Mutations in a nanobody designed against PqqD

The target is coenzyme PQQ synthesis protein D (PqqD) from Streptomyces: MAFRLHRHVTAVTTDTGMVILDERTGGYFELNGTGSATLTALLNGASQEEAVHRLTAGTDATPAQAAADVNAFLADLARRGLGSLA

The starting nanobody, numbered sequentially along its chain, is: QVQLQESGGGLVAAGGSLRLSCAASGNIYSIPVMGWYRQAPGKERELVASIFNDSNKFYADSVKGRFTISRDNAKNTVYLAMASLKPEDTAVYYCAAFLSPDGNPRSPLTPLPIYWGQGTQVTVSS

Predicted structure:
Amino acid sequence: MAFRLHRHVTAVTTDTGMVILDERTGGYFELNGTGSATLTALLNGASQEEAVHRLTAGTDATPAQAAADVNAFLADLARRGLGSLA
Amino acid sequence: QVQLQESGGGLVAAGGSLRLSCAASGNIYSIPVMGWYRQAPGKERELVASIFNDSNKFYADSVKGRFTISRDNAKNTVYLAMASLKPEDTAVYYCAAFLSPDGNPRSPLTPLPIYWGQGTQVTVSS
């Protein structure tokens, strides 16, 4: 399943990382390096498995820990109304 | 403590122009986003335009092509040039700054704290 940001949500890469705007609320969220890399990969068409692989390769995380981290991150985005699995 | 000071509001005839400015001062690590919001009588506050510290910009559909946002990062100052003003643009305009409290957030996703100005009235007469 592909992850999508909602129509009124925009992601922008800045000097310090990625920032997400929610147009409906006017609120902004900052992503750390892990969040930015994960979201960027998913928005460019990577599967969740590919995002997990990239995170595992770039850190000391096990595949199981990276999968849990990706799932928690996506759940947090969904809980805040910023995106959903399609 | 962070403070935002707006200026440039006023009364203008329909079709006219105004330029708002807002400077942020105080104990500031980083301001990833500055922006302008507005609230018309009886309505909720809405985002008008925002600008990121790398100069990427966002505009609400209702102002695209008429308003231009810009920022001077060295002065922590954001500007809104408003042209082709309509009576529907009448509102209190608020400056906002979204501050990053440090350069190494632990959470993958963190809401940015918002600091608001006091607001400046823009009135567009028909």
């Amino acid at each position: 399943m592909a992850f999508r940001l909602h129509r009124h949500v925009t992601a922008v890469t800045t000097d310090t990382g990625m920032v997400i705007l929610d147009e409906r609320t006017g609120g902004y969220f900052e992503l750390n390096g892990t969040g930015s890399a994960t979201l960027t990969a998913l928005l460019n068409g990577a599967s969740q498995e590919e995002a997990v692989h990239r995170l595992t390769a770039g850190t000391d995380a096990t595949p199981a820990q990276a999968a849990a981290d990706v799932n928690a991150f996506l759940a947090d985005l969904a809980r805040r109304g910023l995106g959903s699995l399609a | 403590q962070v403070q935002l000071q707006e200026s440039g509001g006023g009364l203008v005839a329909a079709g006219g122009s105004l330029r708002l400015s807002c400077a942020a001062s105080g104990n500031i690590y980083s301001i990833p986003v500055m922006g302008w919001y507005r609230q018309a009588p009886g309505k909720e506050r809405e985002l008008v335009a925002s600008i990121f510290n790398d100069s990427n910009k966002f505009y609400a559909d209702s102002v695209k092509g008429r308003f231009t946002i810009s920022r001077d990062n060295a002065k922590n100052t954001v500007y809104l040039a408003m042209a082709s003003l309509k009576p529907e643009d009448t509102a209190v305009y608020y400056c906002a700054a979204f501050l990053s409290p440090d350069g190494n957030p632990r959470s993958p996703l963190t809401p940015l704290p918002i600091y608001w100005g006091q607001g400046t009235q823009v009135t567009v007469s028909s």

All structures here are predicted, and every outcome is computed from their interfaces rather than measured.

The first variant, F58R+P108N+T110G, scores far below the starting design. The binder's CDR2 residue Phe58 lay against target Leu21 and Glu23, while CDR3 residues Pro108 and Thr110 made backbone hydrogen bonds with target Asn32 and Glu30. The mutant cannot be placed reliably, perhaps because asparagine and glycine loosen the loop.

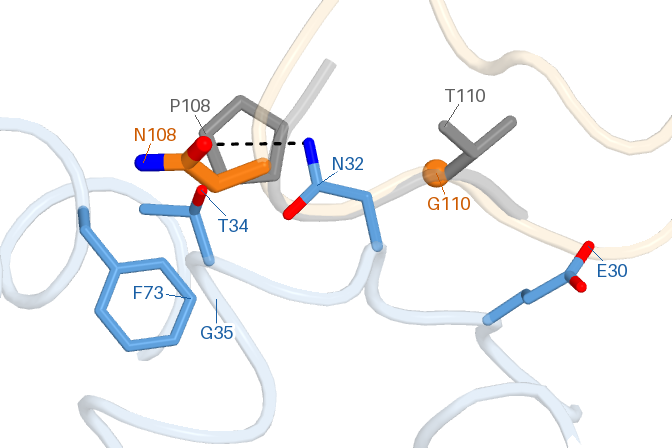
P108N and T110G near target Glu30, Asn32 and Phe73, with old side chains gray, new ones orange and target residues blue. These views use one predicted model apiece and draw its polar contacts as dashes; the text follows the consensus of the predictions, so the two can differ.

F52L+P111R is predicted to strengthen binding and becomes the working design. In CDR2, Leu52 keeps phenylalanine's contacts with target Val12 and Val19, with less reach toward Thr14 and Tyr28. In CDR3, Arg111 still meets target Phe29 but leaves Arg80. These contacts do not explain the gain.

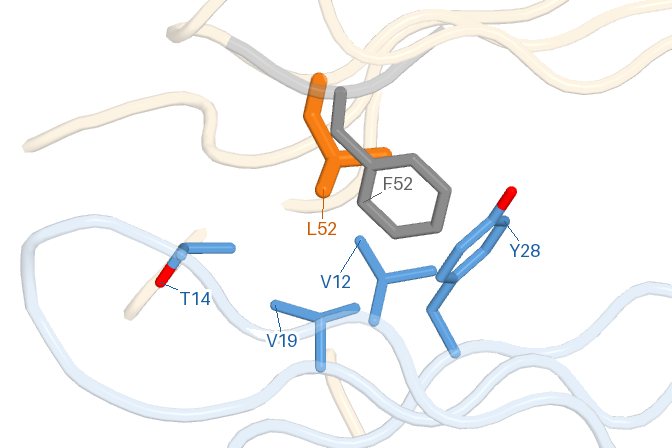
F52L beside target Val12, Thr14, Val19 and Tyr28.

P108I+T110P is strongly disfavored by the calculation, and no dependable complex emerges. Proline lacks an amide hydrogen, so at binder position 110 it could disrupt the backbone pairing with target Glu30, though the isoleucine may also contribute.

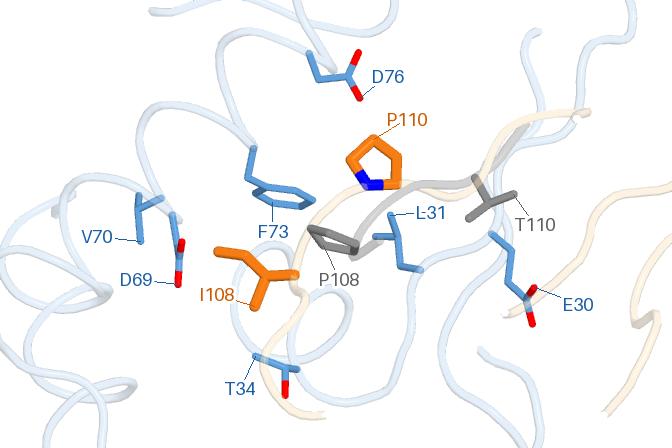
P108I and T110P near target Glu30, Leu31 and Phe73.

With S55D+N104D+P108F, predicted binding is improved, and all three mutations are carried forward. Binder Phe108 retains proline's backbone bond to target Asn32 and its contact with Phe73, and extends to Thr34, Gly35, Leu55 and Asp69. Filling this pocket among the helices is the likeliest benefit, since binder Asp55 makes no lasting contact and Asp104 only grazes Asn32. Binder Arg106 loses its backbone bond to Asn32.

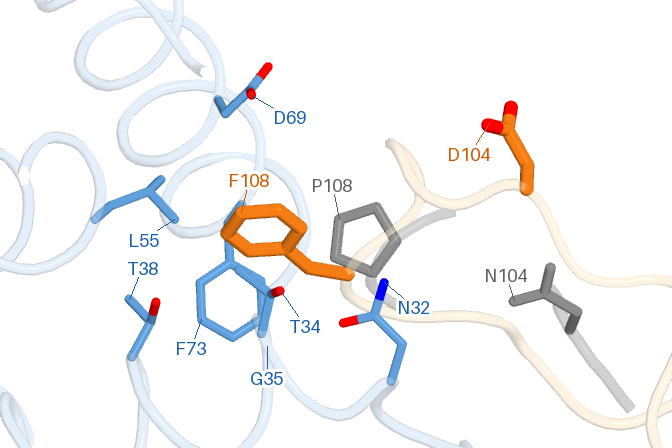
P108F and N104D with target Asn32, Thr34, Gly35, Leu55, Asp69 and Phe73.

F98N+S100K+L112N, all in CDR3, is predicted to impair binding severely. The binder gains polar interactions: Asn98 bonds to the backbone of target Gly26, Lys100 forms a salt bridge with Glu30, and Asn112 also bonds to Glu30. But two hydrophobic side chains on target Tyr28 become polar, and framework residues Tyr37 and Leu47 lose their hold on Gly26. The new bonds apparently cannot repay that.

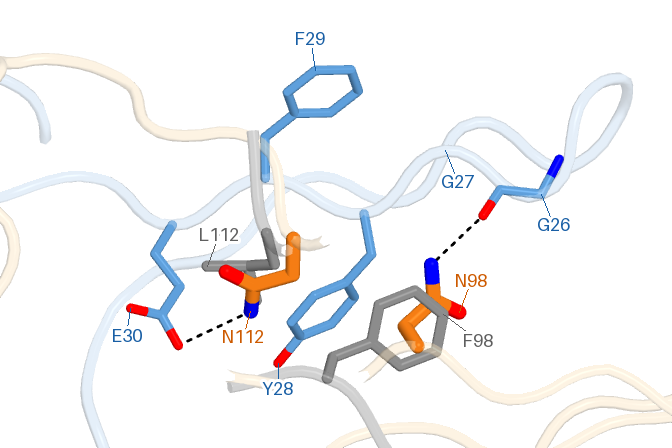
L112N and F98N along target Gly26 to Glu30.

F108S+R111M+L112N falls far below the working design, with its placement uncertain. Serine is too small to fill the helical pocket, and asparagine replaces the leucine covering target Tyr28, Phe29 and Glu30. Either could matter, as could the methionine.

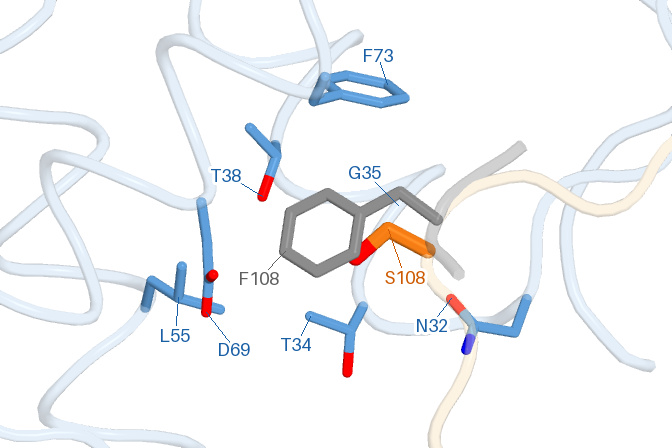
F108S facing target Thr34, Gly35, Leu55 and Phe73.

L52Y+D54S+L109A leaves predicted binding essentially unchanged and is not kept. Shortening binder Leu109 removes its contacts with target Phe29, Leu31, Phe73, Asp76 and Leu77, although its backbone now bonds to Arg80. Meanwhile, binder Tyr52 reaches target Thr14 and hydrogen-bonds to Tyr28, and Ser54 bonds to the Thr13 backbone. Gains in CDR2 may be masking a loss in CDR3.

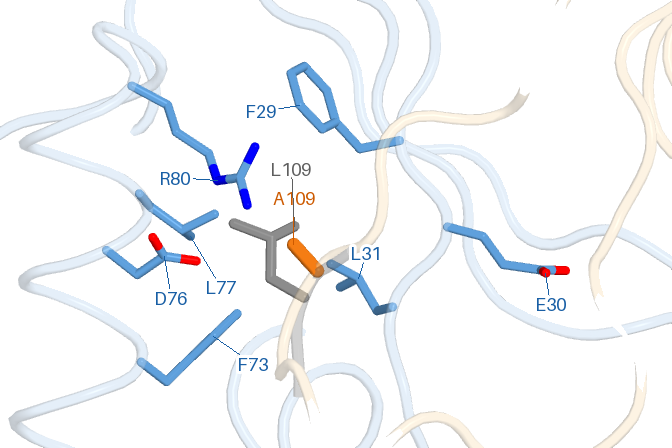
L109A among target Phe29, Leu31, Phe73, Asp76 and Leu77.

F98I+F108I is predicted to weaken binding. Binder Ile98 still touches target Tyr28, but Ile108 reaches only Asn32 and Phe73, leaving the rest of the pocket. Binder Ser50 and Leu52 also lose packing against Tyr28. Hydrophobicity alone seems insufficient to replace these rings.

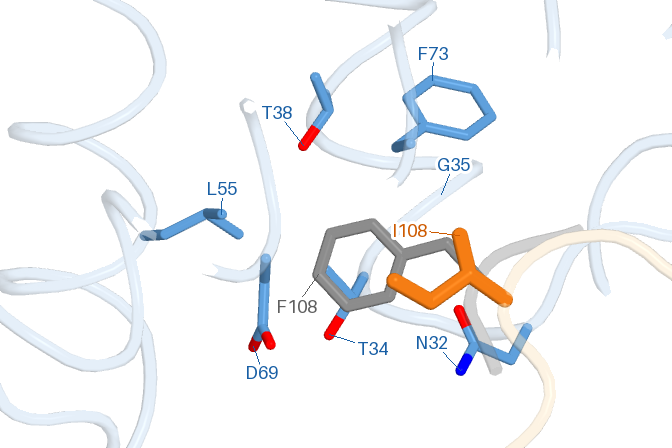
F108I with target Asn32, Thr34, Leu55 and Phe73.

For D54E+L112R, predicted binding is sharply reduced, and the binder finds no trustworthy position. Its Asp54 only brushed target Thr13 and Thr14, so the likelier cause is putting a charge where Leu112 covered Tyr28 and Phe29, even with the acidic Glu30 nearby.

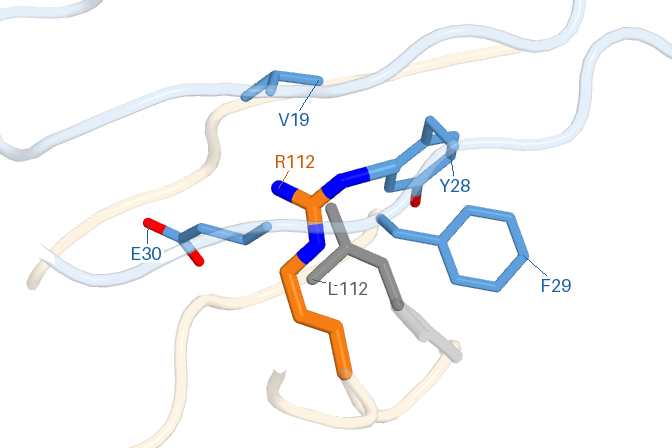
L112R beside target Val19, Tyr28, Phe29 and Glu30.

The calculation heavily disfavors F98T+S100Q+R111D. Binder Asp111 forms a salt bridge with target Arg80, and Gln100 preserves the hydrogen bond to Glu30. However, Thr98 offers target Tyr28 much less surface than phenylalanine, and binder Leu52 and Leu47 lose contact with Tyr28 and Gly26, respectively. Again, a new charge pair appears not to offset poorer packing.

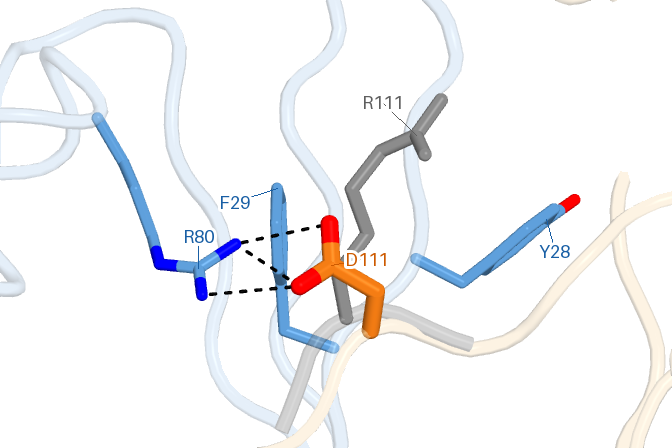
R111D near target Tyr28, Phe29 and Arg80.

D54W+R111I+L112K scores far below the working design and yields no reliable arrangement. Lysine again puts a charge at binder position 112, over the target's aromatic residues, but the bulky Trp54 and branched Ile111 may share responsibility.

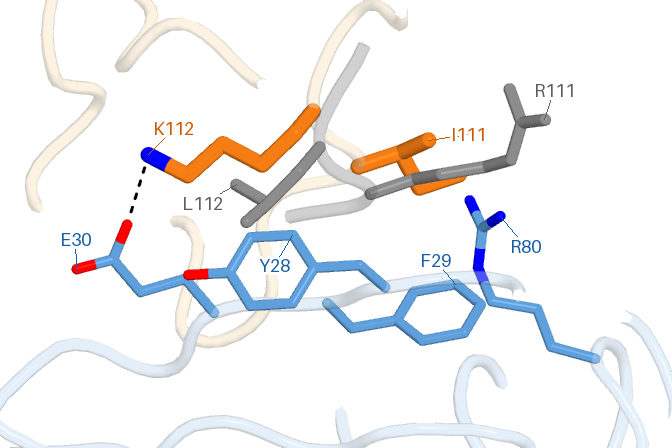
L112K and R111I with target Tyr28, Phe29, Glu30 and Arg80.

S100N+D104Q+L109R is predicted to weaken binding greatly. Binder Asn100 loses serine's bond to target Glu30, and Gln104 makes no persistent contact. Arg109 pairs with target Asp76, but sits close to the like charge of Arg80 and among Phe29, Leu31 and Phe73. Burying a charge there may cost more than the earlier shortening to alanine did.

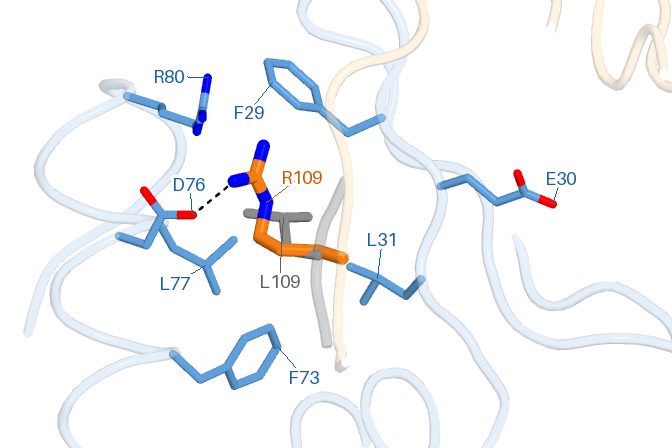
L109R among target Phe29, Leu31, Phe73, Asp76 and Arg80.

Predicted binding is reduced with P105E+T110S+L112F. All three binder positions keep their backbone bonds, and Phe112 even adds contact with target Val19. Binder Ser100, however, loses its bond to Glu30. The larger ring may crowd that spot, or the other mutations may make CDR3 less rigid.

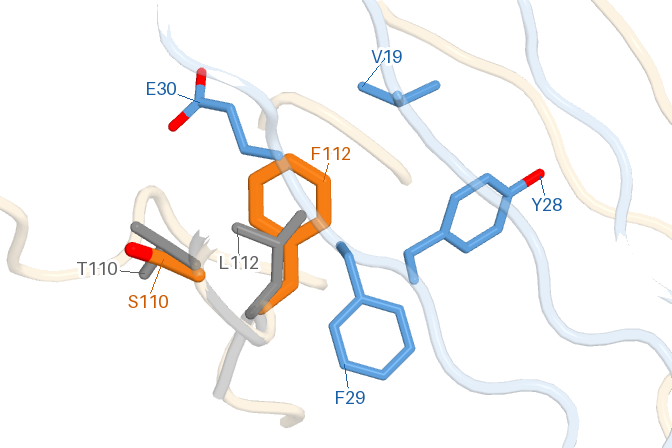
L112F and T110S with target Val19, Tyr28, Phe29 and Glu30.

S50W+F98Y+R111H is strongly disfavored, leaving the binding geometry unresolved. Binder Ser50 hydrogen-bonded to target Tyr28 at close quarters, where tryptophan may not fit. The effects of Tyr98, also facing Tyr28, and of His111 cannot be separated from this.

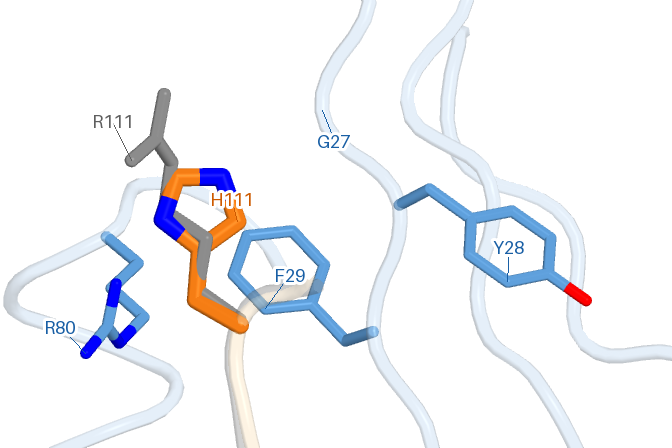
R111H near target Gly27, Tyr28, Phe29 and Arg80.

P32L+S107Y+L112A scores below the working design. In CDR1, Leu32 rests on target Val19 and Glu30, where proline only skimmed Glu30. Binder Tyr107 keeps serine's backbone bond to Asn32. Ala112 stays paired with target Tyr28 but no longer reaches Phe29 or Glu30, a plausible source of the decline.

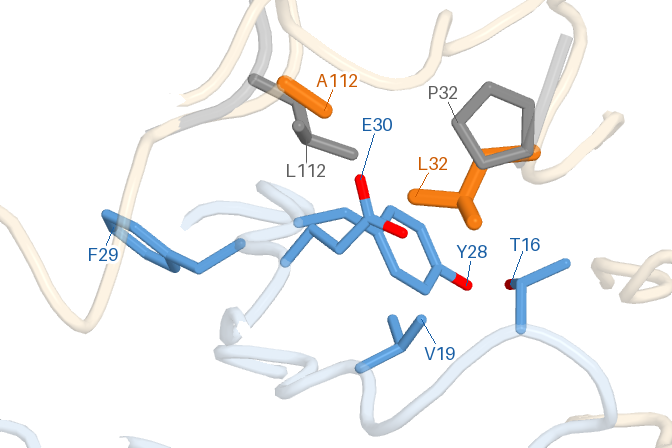
L112A and P32L with target Val19, Tyr28, Phe29 and Glu30.

F108R+L109Y+R111L is predicted to impair binding badly, and the modelled complex is too uncertain to read. Arginine brings charge to the pocket by target Leu55 and Phe73, while tyrosine may be too large for the space binder Leu109 occupied.

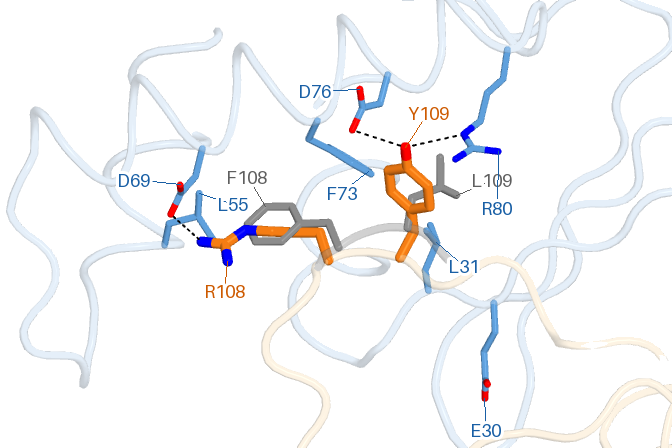
F108R and L109Y near target Leu31, Leu55, Asp69, Phe73 and Asp76.

P32L+G103P+D104L is favored by the calculation and becomes the working design. Binder Leu32 again meets target Val19 and Glu30, this time with Leu112 intact. Pro103 and Leu104 make no sustained target contact but may shape CDR3, since binder Arg106 regains its backbone bond to Asn32. Either effect could account for the gain.

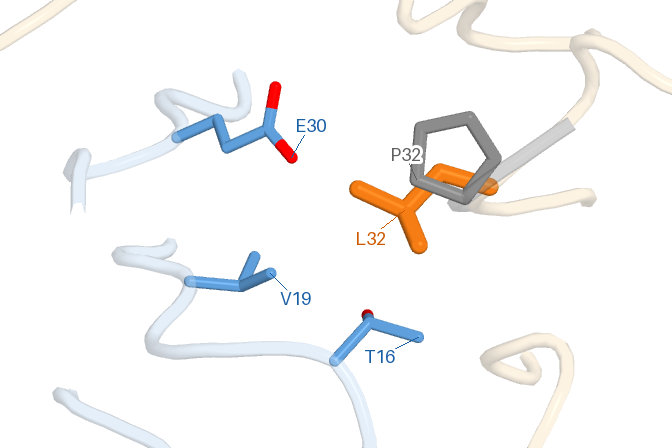
P32L beside target Thr16, Val19 and Glu30.

S50A+F108Y scores far below this working design, without a credible placement. Each mutation changes just a hydroxyl: binder Ala50 cannot hydrogen-bond to target Tyr28, and Tyr108 adds a polar tip that the helical pocket may not accommodate.

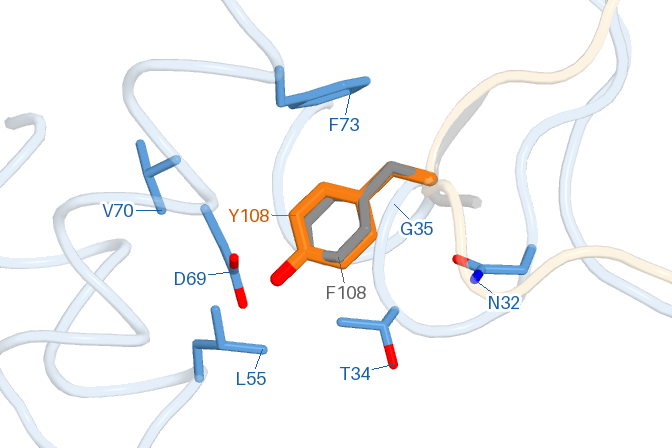
F108Y facing target Thr34, Gly35, Leu55, Asp69 and Phe73.

The best design overall carries P32L+F52L+S55D+G103P+D104L+P108F+P111R. It scores far above the start, and its interface is predicted with confidence.

Its sequence is: QVQLQESGGGLVAAGGSLRLSCAASGNIYSILVMGWYRQAPGKERELVASILNDDNKFYADSVKGRFTISRDNAKNTVYLAMASLKPEDTAVYYCAAFLSPDPLPRSFLTRLPIYWGQGTQVTVSS

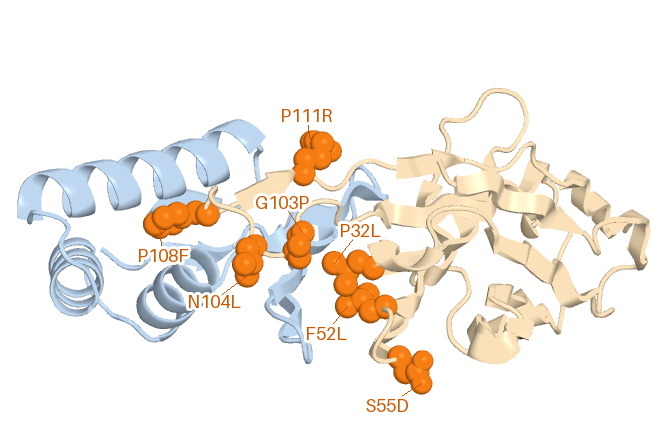
The final complex, with the target pale blue, the binder pale orange and side chains that differ from the start as orange spheres.

The predictions favor a binder whose CDR3 pairs with the target's backbone, with position 112 meeting Tyr28, 110 meeting Glu30, and 105 to 108 meeting Asn32. Because mutations always came in groups, the side-chain preferences are inferences. Binder position 108 suits phenylalanine, which fills the helical pocket, and 112 suits leucine, which spans target Tyr28 to Glu30. Leucine also fits at 109, though alanine was tolerated alongside CDR2 changes. Target Tyr28 is best served by binder Phe98 and the small hydroxyl of Ser50, Glu30 by Ser100, and Val19 by Leu32 and Leu52. Binder Thr110 and Arg111 are worth retaining, although the contacts do not explain the preference for arginine.

The calculations argue against polar or charged side chains at binder positions 108 and 112, charge at 109, smaller residues at 98, and glycine or proline at 110. On this surface, new salt bridges are not predicted to make up for disturbed hydrophobic packing.